Biochemist: The target is an ABC transporter from Bacillota: MGDIRFEGISKSFGGVAAVNGLNLTISEGEIYALLGHNGAGKTTTLRLLLGLLEPDDGTVTVFGSHPIKDGSTVRGMCGVLSEDVGLYESMTVLDNLMYYADIYGMSRAESDGRIDELLRTFAMQDKKRALVKGLSTGMSKKTALIRAMLHNPRILILDEPTNGLDPVSTADLRAMLLRLAKEQGTTIIMTTHNLEEVQKICDKITVLRHGQNIFTGLIAALEDSGHYMERGQFSLEKLYMELEQGAGRK

The starting nanobody, numbered sequentially like the target, is: EVQLVESGGGLVQAGDSLRLSCTASGRTLSDYATAWFRQAPGKEREFVSVIDELNGNIDYADSVRGRFSISADSAKNTVYLQMNSLKPEDTAVYYCAVGPPGYLYGYIRAKEYHHWGQGTQVTVSS

Folding the sequences together gives this model.
Amino acid sequence: MGDIRFEGISKSFGGVAAVNGLNLTISEGEIYALLGHNGAGKTTTLRLLLGLLEPDDGTVTVFGSHPIKDGSTVRGMCGVLSEDVGLYESMTVLDNLMYYADIYGMSRAESDGRIDELLRTFAMQDKKRALVKGLSTGMSKKTALIRAMLHNPRILILDEPTNGLDPVSTADLRAMLLRLAKEQGTTIIMTTHNLEEVQKICDKITVLRHGQNIFTGLIAALEDSGHYMERGQFSLEKLYMELEQGAGRK
Amino acid sequence: EVQLVESGGGLVQAGDSLRLSCTASGRTLSDYATAWFRQAPGKEREFVSVIDELNGNIDYADSVRGRFSISADSAKNTVYLQMNSLKPEDTAVYYCAVGPPGYLYGYIRAKEYHHWGQGTQVTVSS
């Protein structure tokens, strides 16, 4: 099956529901955003997808595989960029990438070729031998993204990928994500508060509140509707603000 | 760009059933909220039913709840309205309409829908 499905998923911690009857579907090759305030259930949802948490109720399937039962298969399909990039700061860019390529079981020849390809793609060739400690935030995120792409995952999961980036670095990341999804068919799932970037890059959004899906929409269909307009153009920010004010209306 | 065509209307007697169809071209109906509205002579268009698959929402006007059901067949890009236990008060032109998925103000206001079909007449004799 060419989708990721959450069907009635619930998960609580200490009697507090982090996710409560969640339904969502993400199609293969889609650029998808999971939106909401901190505590809305975004991180828990991603952990359920990855099989790092077992749900209390409901089912998750990832291209037909079960995240718990088929955990190695599901995690092998995924590359993850966490908000905390988790690079070894006293190692070079190359050393970090070679370390993780080895963990993925890649041969020396595969690793060398793949790393060089990714460094070219992200325009990071001049940083290959630089210590991570000395990199800008943008260069550290590019390095972590390269790490996430080493094993050529079908799904790329990004937690606040543009946070802390200047406008040029944000535009570079956006262009790369569009190429990965539109040219290579990578499914991209991101959590972010950067609504401007979501509007520019994403196909579909889901807004969470208190662990529940309160809105799902395709950006193209929303743009076609003539609603949520600001200065004659669709505005995701306007939609989001109206959701904050008007949730629960008929 | 989106073209909606309703069919299945007709003349029936009170208590009868009809099934209306709304078939779309140009866009996939499951990407939108798809609704049925109806307009009786001399009256305003009124909300009948809606399906919004992306958000898992189905709703009905109180006047038809329990008698009408809405469903979709994505393979045919078609939305159906099954109308059972028809009454003379159900006599109207029935319109299919699409609006934004997950619309915040609910689904009941006709002005919020941006593509409309031509309508199909349903007449229920007593």

All structures and binding outcomes here are computational predictions, not measurements.

The first variant puts phenylalanine in place of Tyr105 and aspartate in place of His114, in the binder's CDR3 loop. The tyrosine hydrogen-bonds to target Glu242; the histidine rests against target Ser225. Keep or toss, binding-wise?

Structural biologist: Toss; predicted binding worsens greatly, and no reliable pose emerges. Losing the tyrosine's hydroxyl or adding a negative charge could be responsible.

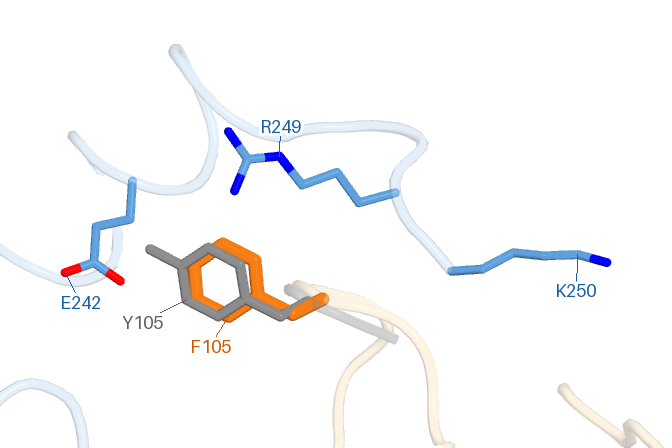
Phenylalanine (orange) in place of Tyr105 (gray), overlaid on the template's pose, with target Glu242, Arg249 and Lys250 (blue). Only one of the repeated predictions is pictured each time, with dashes for its possible hydrogen bonds; only those that persist from model to model count as bonds in the text.

Biochemist: Suppose we have arginine in place of Gly56, alanine in place of Pro100 and arginine in place of Leu104. Gly56, in CDR2, lacks a steady partner; in CDR3, Pro100 meets target Ser225 and His227, and Leu104 meets target Tyr228, Glu242 and Leu243. Is this a poorer binder?

Structural biologist: No, a better one by prediction, and it becomes the template, the design we build on. Arg56 forms a salt bridge with target Glu7 and hydrogen-bonds to target Asn23. Ala100 only grazes the target and Arg104 has no stable contact, so Arg56 plausibly drives the gain, though nothing here isolates it.

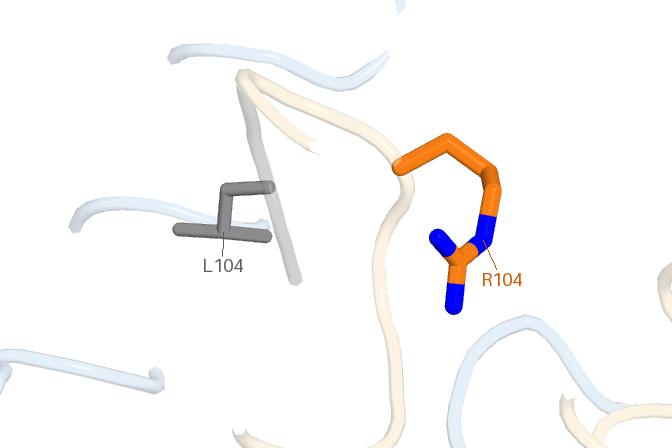
Arginine in place of Leu104, the earlier binder overlaid on the variant's pose, with no target residue close enough to draw.

Biochemist: Binder Asp31, in CDR1, lies against target Leu218, while Tyr105 now hydrogen-bonds to target Arg249. Say whether glutamate in place of Asp31 with isoleucine in place of Tyr105 raises binding.

Structural biologist: It doesn't; it sharply lowers predicted binding, leaving the placement uncertain. Glutamate may be too long, or the tyrosine's hydrogen bond may be missed.

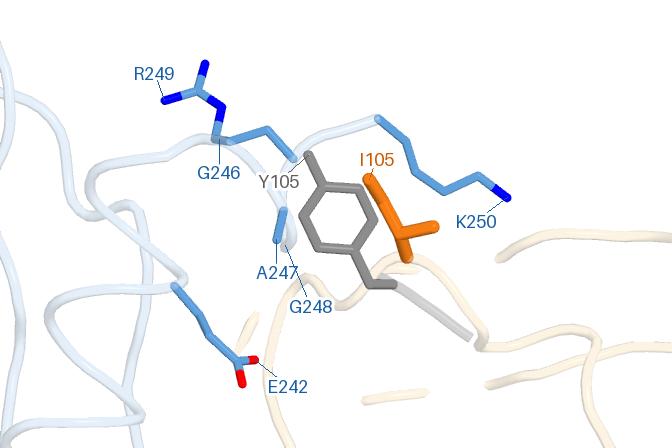
Isoleucine in place of Tyr105, near target Glu242, Arg249 and Lys250.

Biochemist: Next come phenylalanine in place of Tyr32 and glycine in place of Asn55. Tyr32 touches target Ala221 and hydrogen-bonds to target Asp224; Asn55 hydrogen-bonds to the backbone of target Thr216. Is this variant predicted to bind more strongly?

Structural biologist: No, it appears to bind far more weakly, without a dependable pose. Each replacement removes a hydrogen-bonding group, suggesting that at least one of those bonds matters.

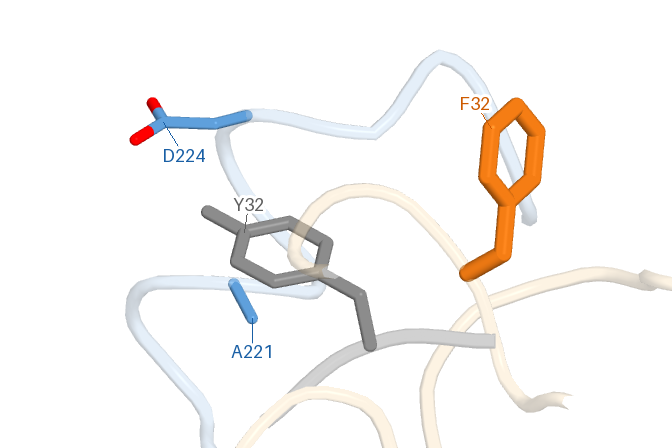
Phenylalanine in place of Tyr32, with target Ala221 and Asp224.

Biochemist: Describe the change in predicted affinity from arginine in place of Asp31 and glutamate in place of Tyr105, where the template contacts target Leu218 and Arg249, respectively.

Structural biologist: Predicted affinity falls steeply. No trustworthy pose shows whether the glutamate reaches target Arg249. The charge reversal at 31 or the lost aromatic ring might be to blame.

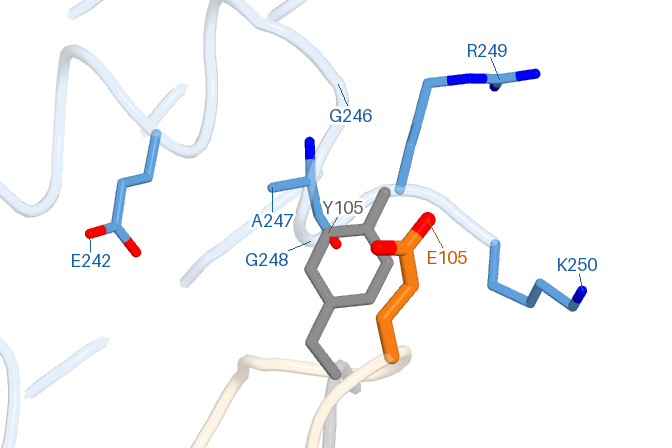
Glutamate in place of Tyr105, near target Glu242, Arg249 and Lys250.

Biochemist: In CDR3, Tyr103 brushes target Arg249, and Glu112 makes backbone and side-chain hydrogen bonds to target His227. Phenylalanine in place of Tyr103 with glutamine in place of Glu112: keep or toss?

Structural biologist: Toss; modelled binding worsens. Both new residues lean on target His227, but only the backbone hydrogen bond survives, and binder Pro101 loses target Leu222. Histidine may prefer glutamate's charged acceptor to a neutral amide.

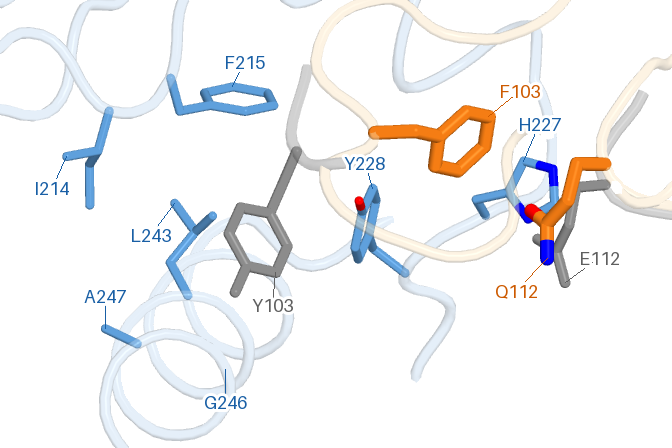
Phenylalanine in place of Tyr103 and glutamine in place of Glu112, around target His227 and Tyr228.

Biochemist: Suppose that lightly engaged tyrosine changes differently: leucine in place of Tyr103, with proline in place of Ile108, which has no steady target contact. Does the binder become poorer?

Structural biologist: No, it is predicted to be better, and this becomes the template. Leu103 nestles against target His227, while Pro108 stays unengaged. Phenylalanine reaches that histidine too, so the contact alone seems insufficient; leucine's shape or proline's stiffening of CDR3 may help.

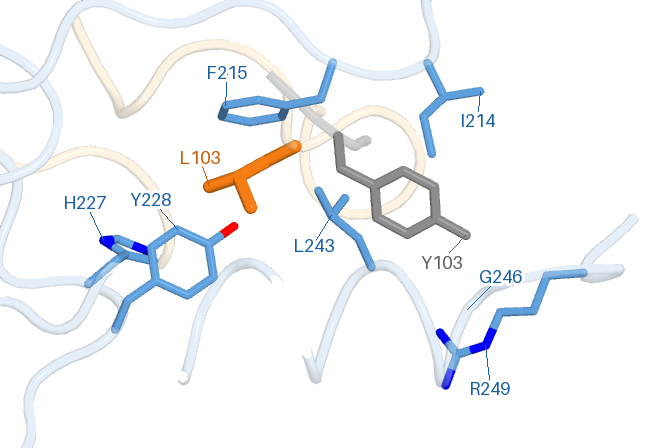
Leucine in place of Tyr103, near target Phe215, His227 and Tyr228.

Biochemist: Binder Asp31 still meets target Leu218, and Gly102 skims target Phe215. Say whether leucine in place of Asp31 with alanine in place of Gly102 raises binding.

Structural biologist: It doesn't; computed binding drops heavily, with no convincing pose. Position 31 may need polarity despite its hydrophobic neighbor, or CDR3 may need a backbone shape that glycine allows.

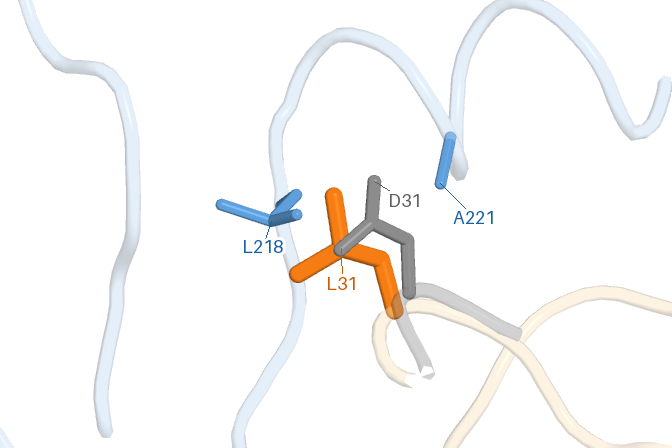
Leucine in place of Asp31, overlaid on the template's pose, with target Leu218 and Ala221.

Biochemist: Take glutamate in place of Asp31 and isoleucine in place of Leu54, whose present partners are target Leu218 and Thr216, respectively. Is this variant predicted to bind more strongly?

Structural biologist: No, it appears much weaker and cannot be placed reliably. Both replacements are conservative, hinting that this target strand is sensitive to side-chain length or branching.

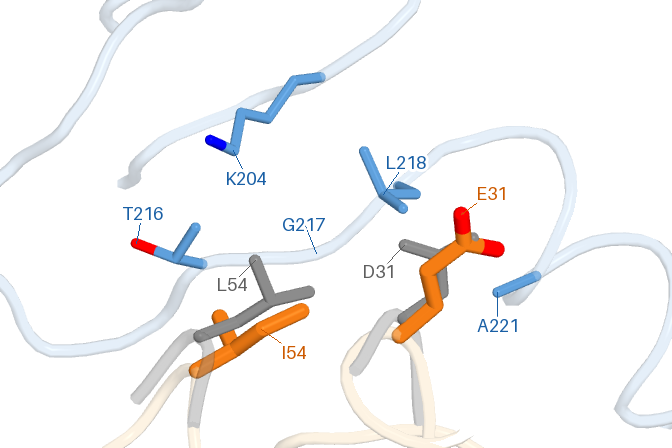
Isoleucine in place of Leu54 and glutamate in place of Asp31, along target Thr216, Gly217 and Leu218.

Biochemist: Describe the change in predicted affinity from glutamine in place of Leu54, which sits on target Thr216, and proline in place of Gly102, which grazes target Phe215.

Structural biologist: Predicted affinity falls a long way, and the pose is unresolved. Glutamine may spoil nonpolar packing, while proline could distort the loop.

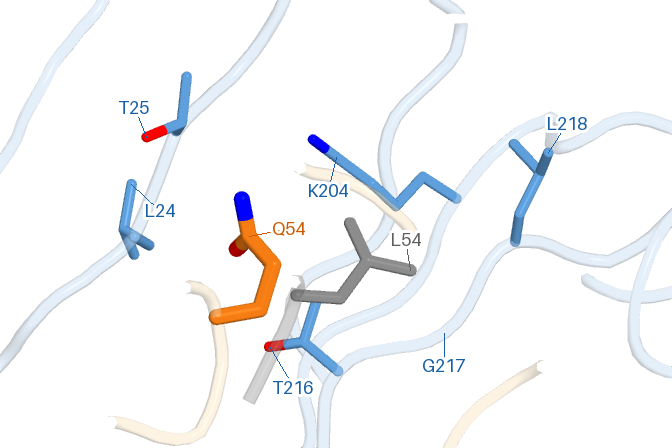
Glutamine in place of Leu54, near target Lys204, Thr216 and Leu218.

Biochemist: Binder Arg56 engages target Glu7 and Asn23, though near the like-charged target Arg5; Tyr105 now rests on target Lys250. Serine in place of Arg56 with phenylalanine in place of Tyr105: keep or toss?

Structural biologist: Toss; expected binding worsens. Neither new residue holds a lasting contact. Serine is short and neutral, so the lost salt bridge is a likely cause, though the phenylalanine may contribute.

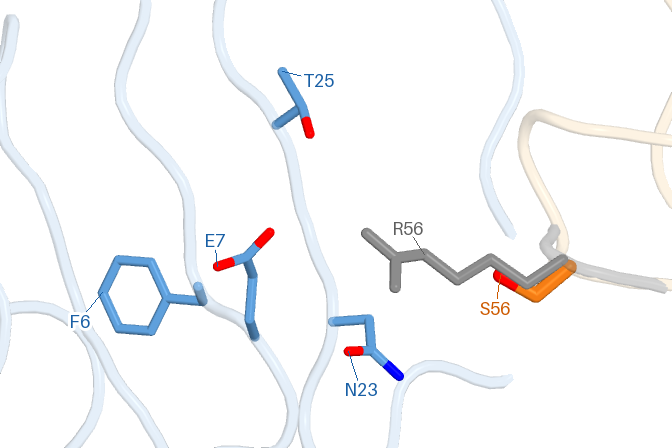
Serine in place of Arg56, near target Glu7 and Asn23.

Biochemist: Suppose we have tyrosine in place of Leu54, glutamate in place of Gly102 and glutamine in place of Tyr105. The originals touch target Thr216, Phe215 (faintly) and Lys250, respectively. Is this a poorer binder?

Structural biologist: Yes, a far poorer one by prediction, with no credible pose. Larger residues at 54 and 102 might crowd the target strand, but the three effects are entangled.

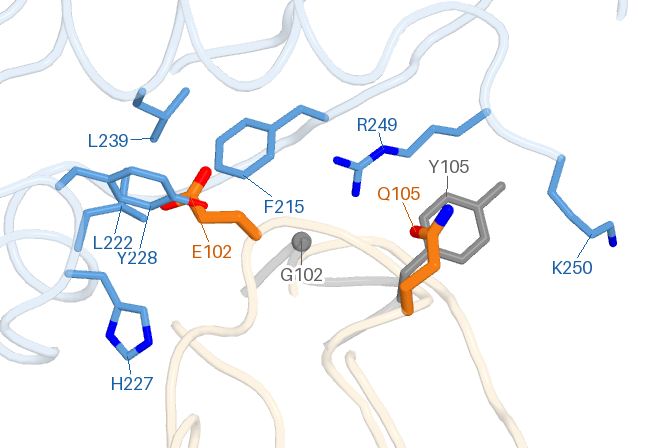
Glutamate in place of Gly102 and glutamine in place of Tyr105, overlaid on the template's pose, near target Phe215, Arg249 and Lys250.

Biochemist: Binder Thr34, in CDR1, has no regular target partner, while Tyr105 has target Lys250. Say whether valine in place of Thr34 with glutamine in place of Tyr105 raises binding.

Structural biologist: It does in the prediction, and both enter the template. Val34 has no steady contact and Gln105 merely brushes target Arg249, so these contacts don't explain the gain. Tyrosine is evidently dispensable here, which points to positions 54 or 102 for the previous variant's decline.

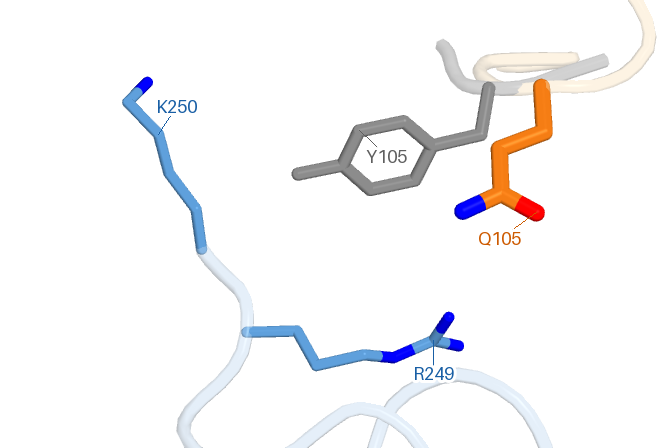
Glutamine in place of Tyr105, with target Arg249 and Lys250.

Biochemist: In this template, CDR1's Arg27 forms a salt bridge with target Asp224, and Leu103 meets target His227. Is a variant with proline in place of Arg27 and threonine in place of Leu103 predicted to bind more strongly?

Structural biologist: No, it appears to bind more weakly. Pro27 has no stable partner, and Thr103 only skims target Tyr228. The missing charge pair, the reduced packing or both probably account for it.

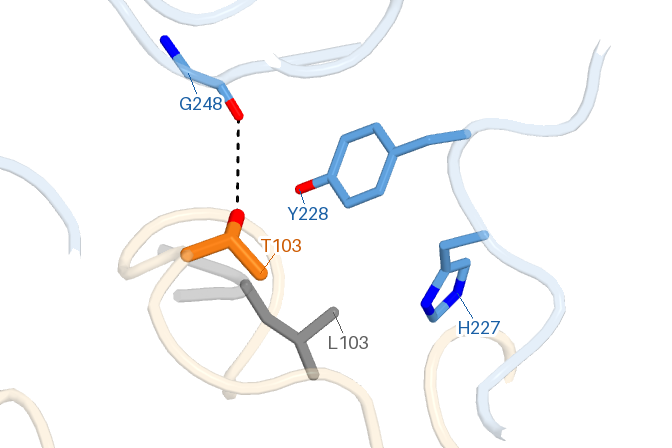
Threonine in place of Leu103, with target His227, Tyr228 and Gly248.

Biochemist: Binder Arg104 now hydrogen-bonds to the backbone of target Ile214, and His114 lightly touches target Asp224 and Ser225. Describe the change in predicted affinity from tyrosine in place of Arg104 and aspartate in place of His114.

Structural biologist: Predicted affinity falls sharply. Yet Tyr104 keeps the hydrogen bond and reaches target Gly248 and Lys250, and Asp114 meets target Ser225, although Leu54 loses target Leu218. The contacts explain little; aspartate may be repelled by target Asp224, which would also fit the first variant.

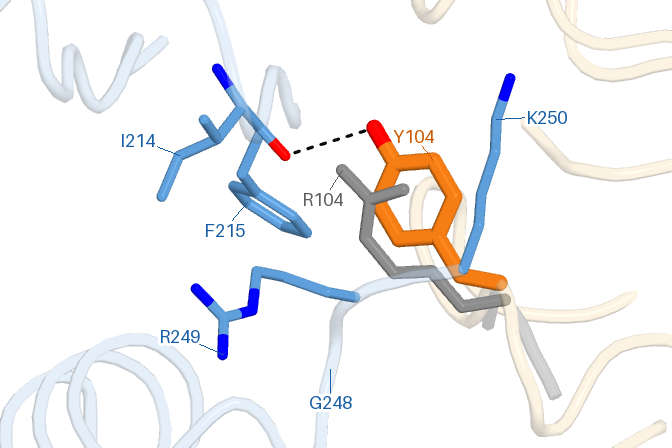
Tyrosine in place of Arg104, near target Ile214, Gly248 and Lys250.

Biochemist: Binder Leu54 covers target Thr216 and Leu218, Asn55 bonds to that threonine's backbone, and Ala100 now meets target His227. Phenylalanine in place of Leu54, arginine in place of Asn55 and serine in place of Ala100: keep or toss?

Structural biologist: Toss; predicted binding worsens severely, and no clear pose remains. Two bulkier CDR2 residues may not fit against the strand, and serine adds polarity to a packing contact.

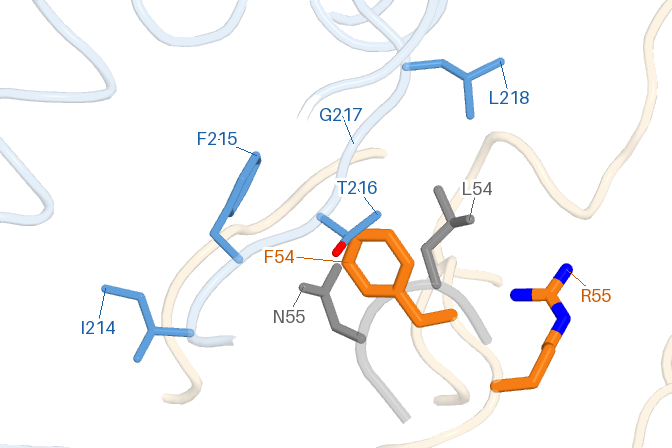
Phenylalanine in place of Leu54 and arginine in place of Asn55, overlaid on the template's pose, along target Ile214 through Leu218.

Biochemist: Suppose we have histidine in place of Tyr32, the partner of target Ala221 and Asp224, and glutamine in place of Leu54, the partner of target Thr216 and Leu218. Does the binder become poorer?

Structural biologist: Yes, poorer as modelled. His32 retains target Ala221 but not the hydrogen bond, and Gln54 just grazes target Lys204 and Thr216. Binder Pro101 gains target Ala221, while Ala100 and Leu103 both lose target His227. Histidine may be too short, and glutamine too polar.

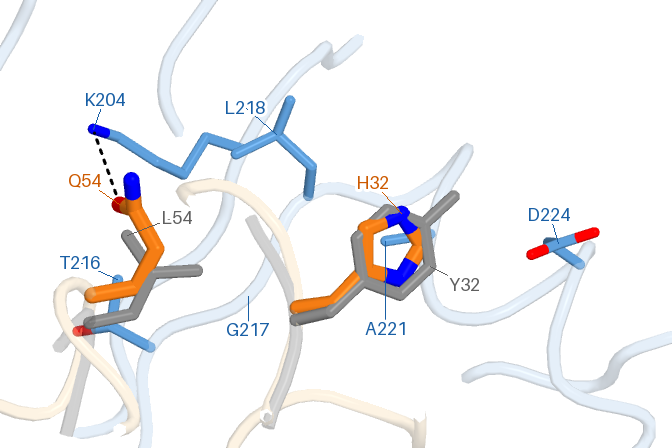
Glutamine in place of Leu54 and histidine in place of Tyr32, near target Lys204, Thr216, Ala221 and Asp224.

Biochemist: Which design is best overall?

Structural biologist: The current template, carrying Val34, Arg56, Ala100, Leu103, Arg104, Gln105 and Pro108. It is predicted to bind far better than the start, with moderate confidence in its interface: EVQLVESGGGLVQAGDSLRLSCTASGRTLSDYAVAWFRQAPGKEREFVSVIDELNRNIDYADSVRGRFSISADSAKNTVYLQMNSLKPEDTAVYYCAVGAPGLRQGYPRAKEYHHWGQGTQVTVSS

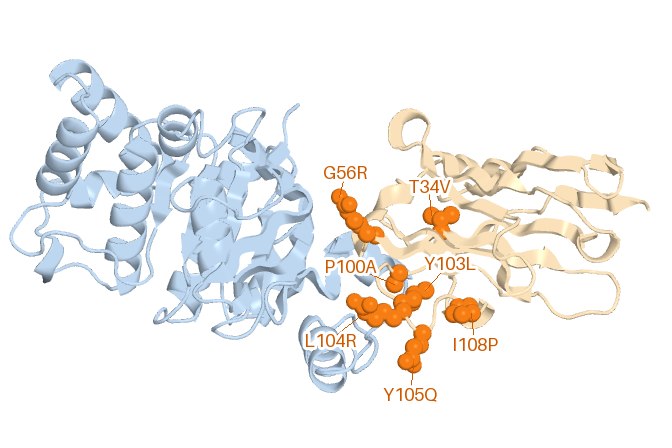
The final complex, target pale blue and binder pale orange, with side chains that differ from the start as orange spheres.

Biochemist: What does this target want from a binder?

Structural biologist: The predictions favor modestly sized packing residues surrounded by polar anchors. Along the target strand from Ile214 to Leu218, the binder's Asp31 and Leu54 supply packing, while its Asn55 and Arg104 hydrogen-bond to the target backbone. Acidic target residues suit long, complementary side chains: binder Arg56 for Glu7, and binder Arg27 and Tyr32 for Asp224. Target His227 takes nonpolar packing from Ala100 and Leu103 plus a hydrogen bond from Glu112, while Pro101 fits against target Gly217 and Leu222.

The predictions disfavor replacing binder Asp31, Leu54 or Gly102, stripping the polar anchors, or putting aspartate at 114. Every variant combines replacements, so each of these single-position preferences remains an inference.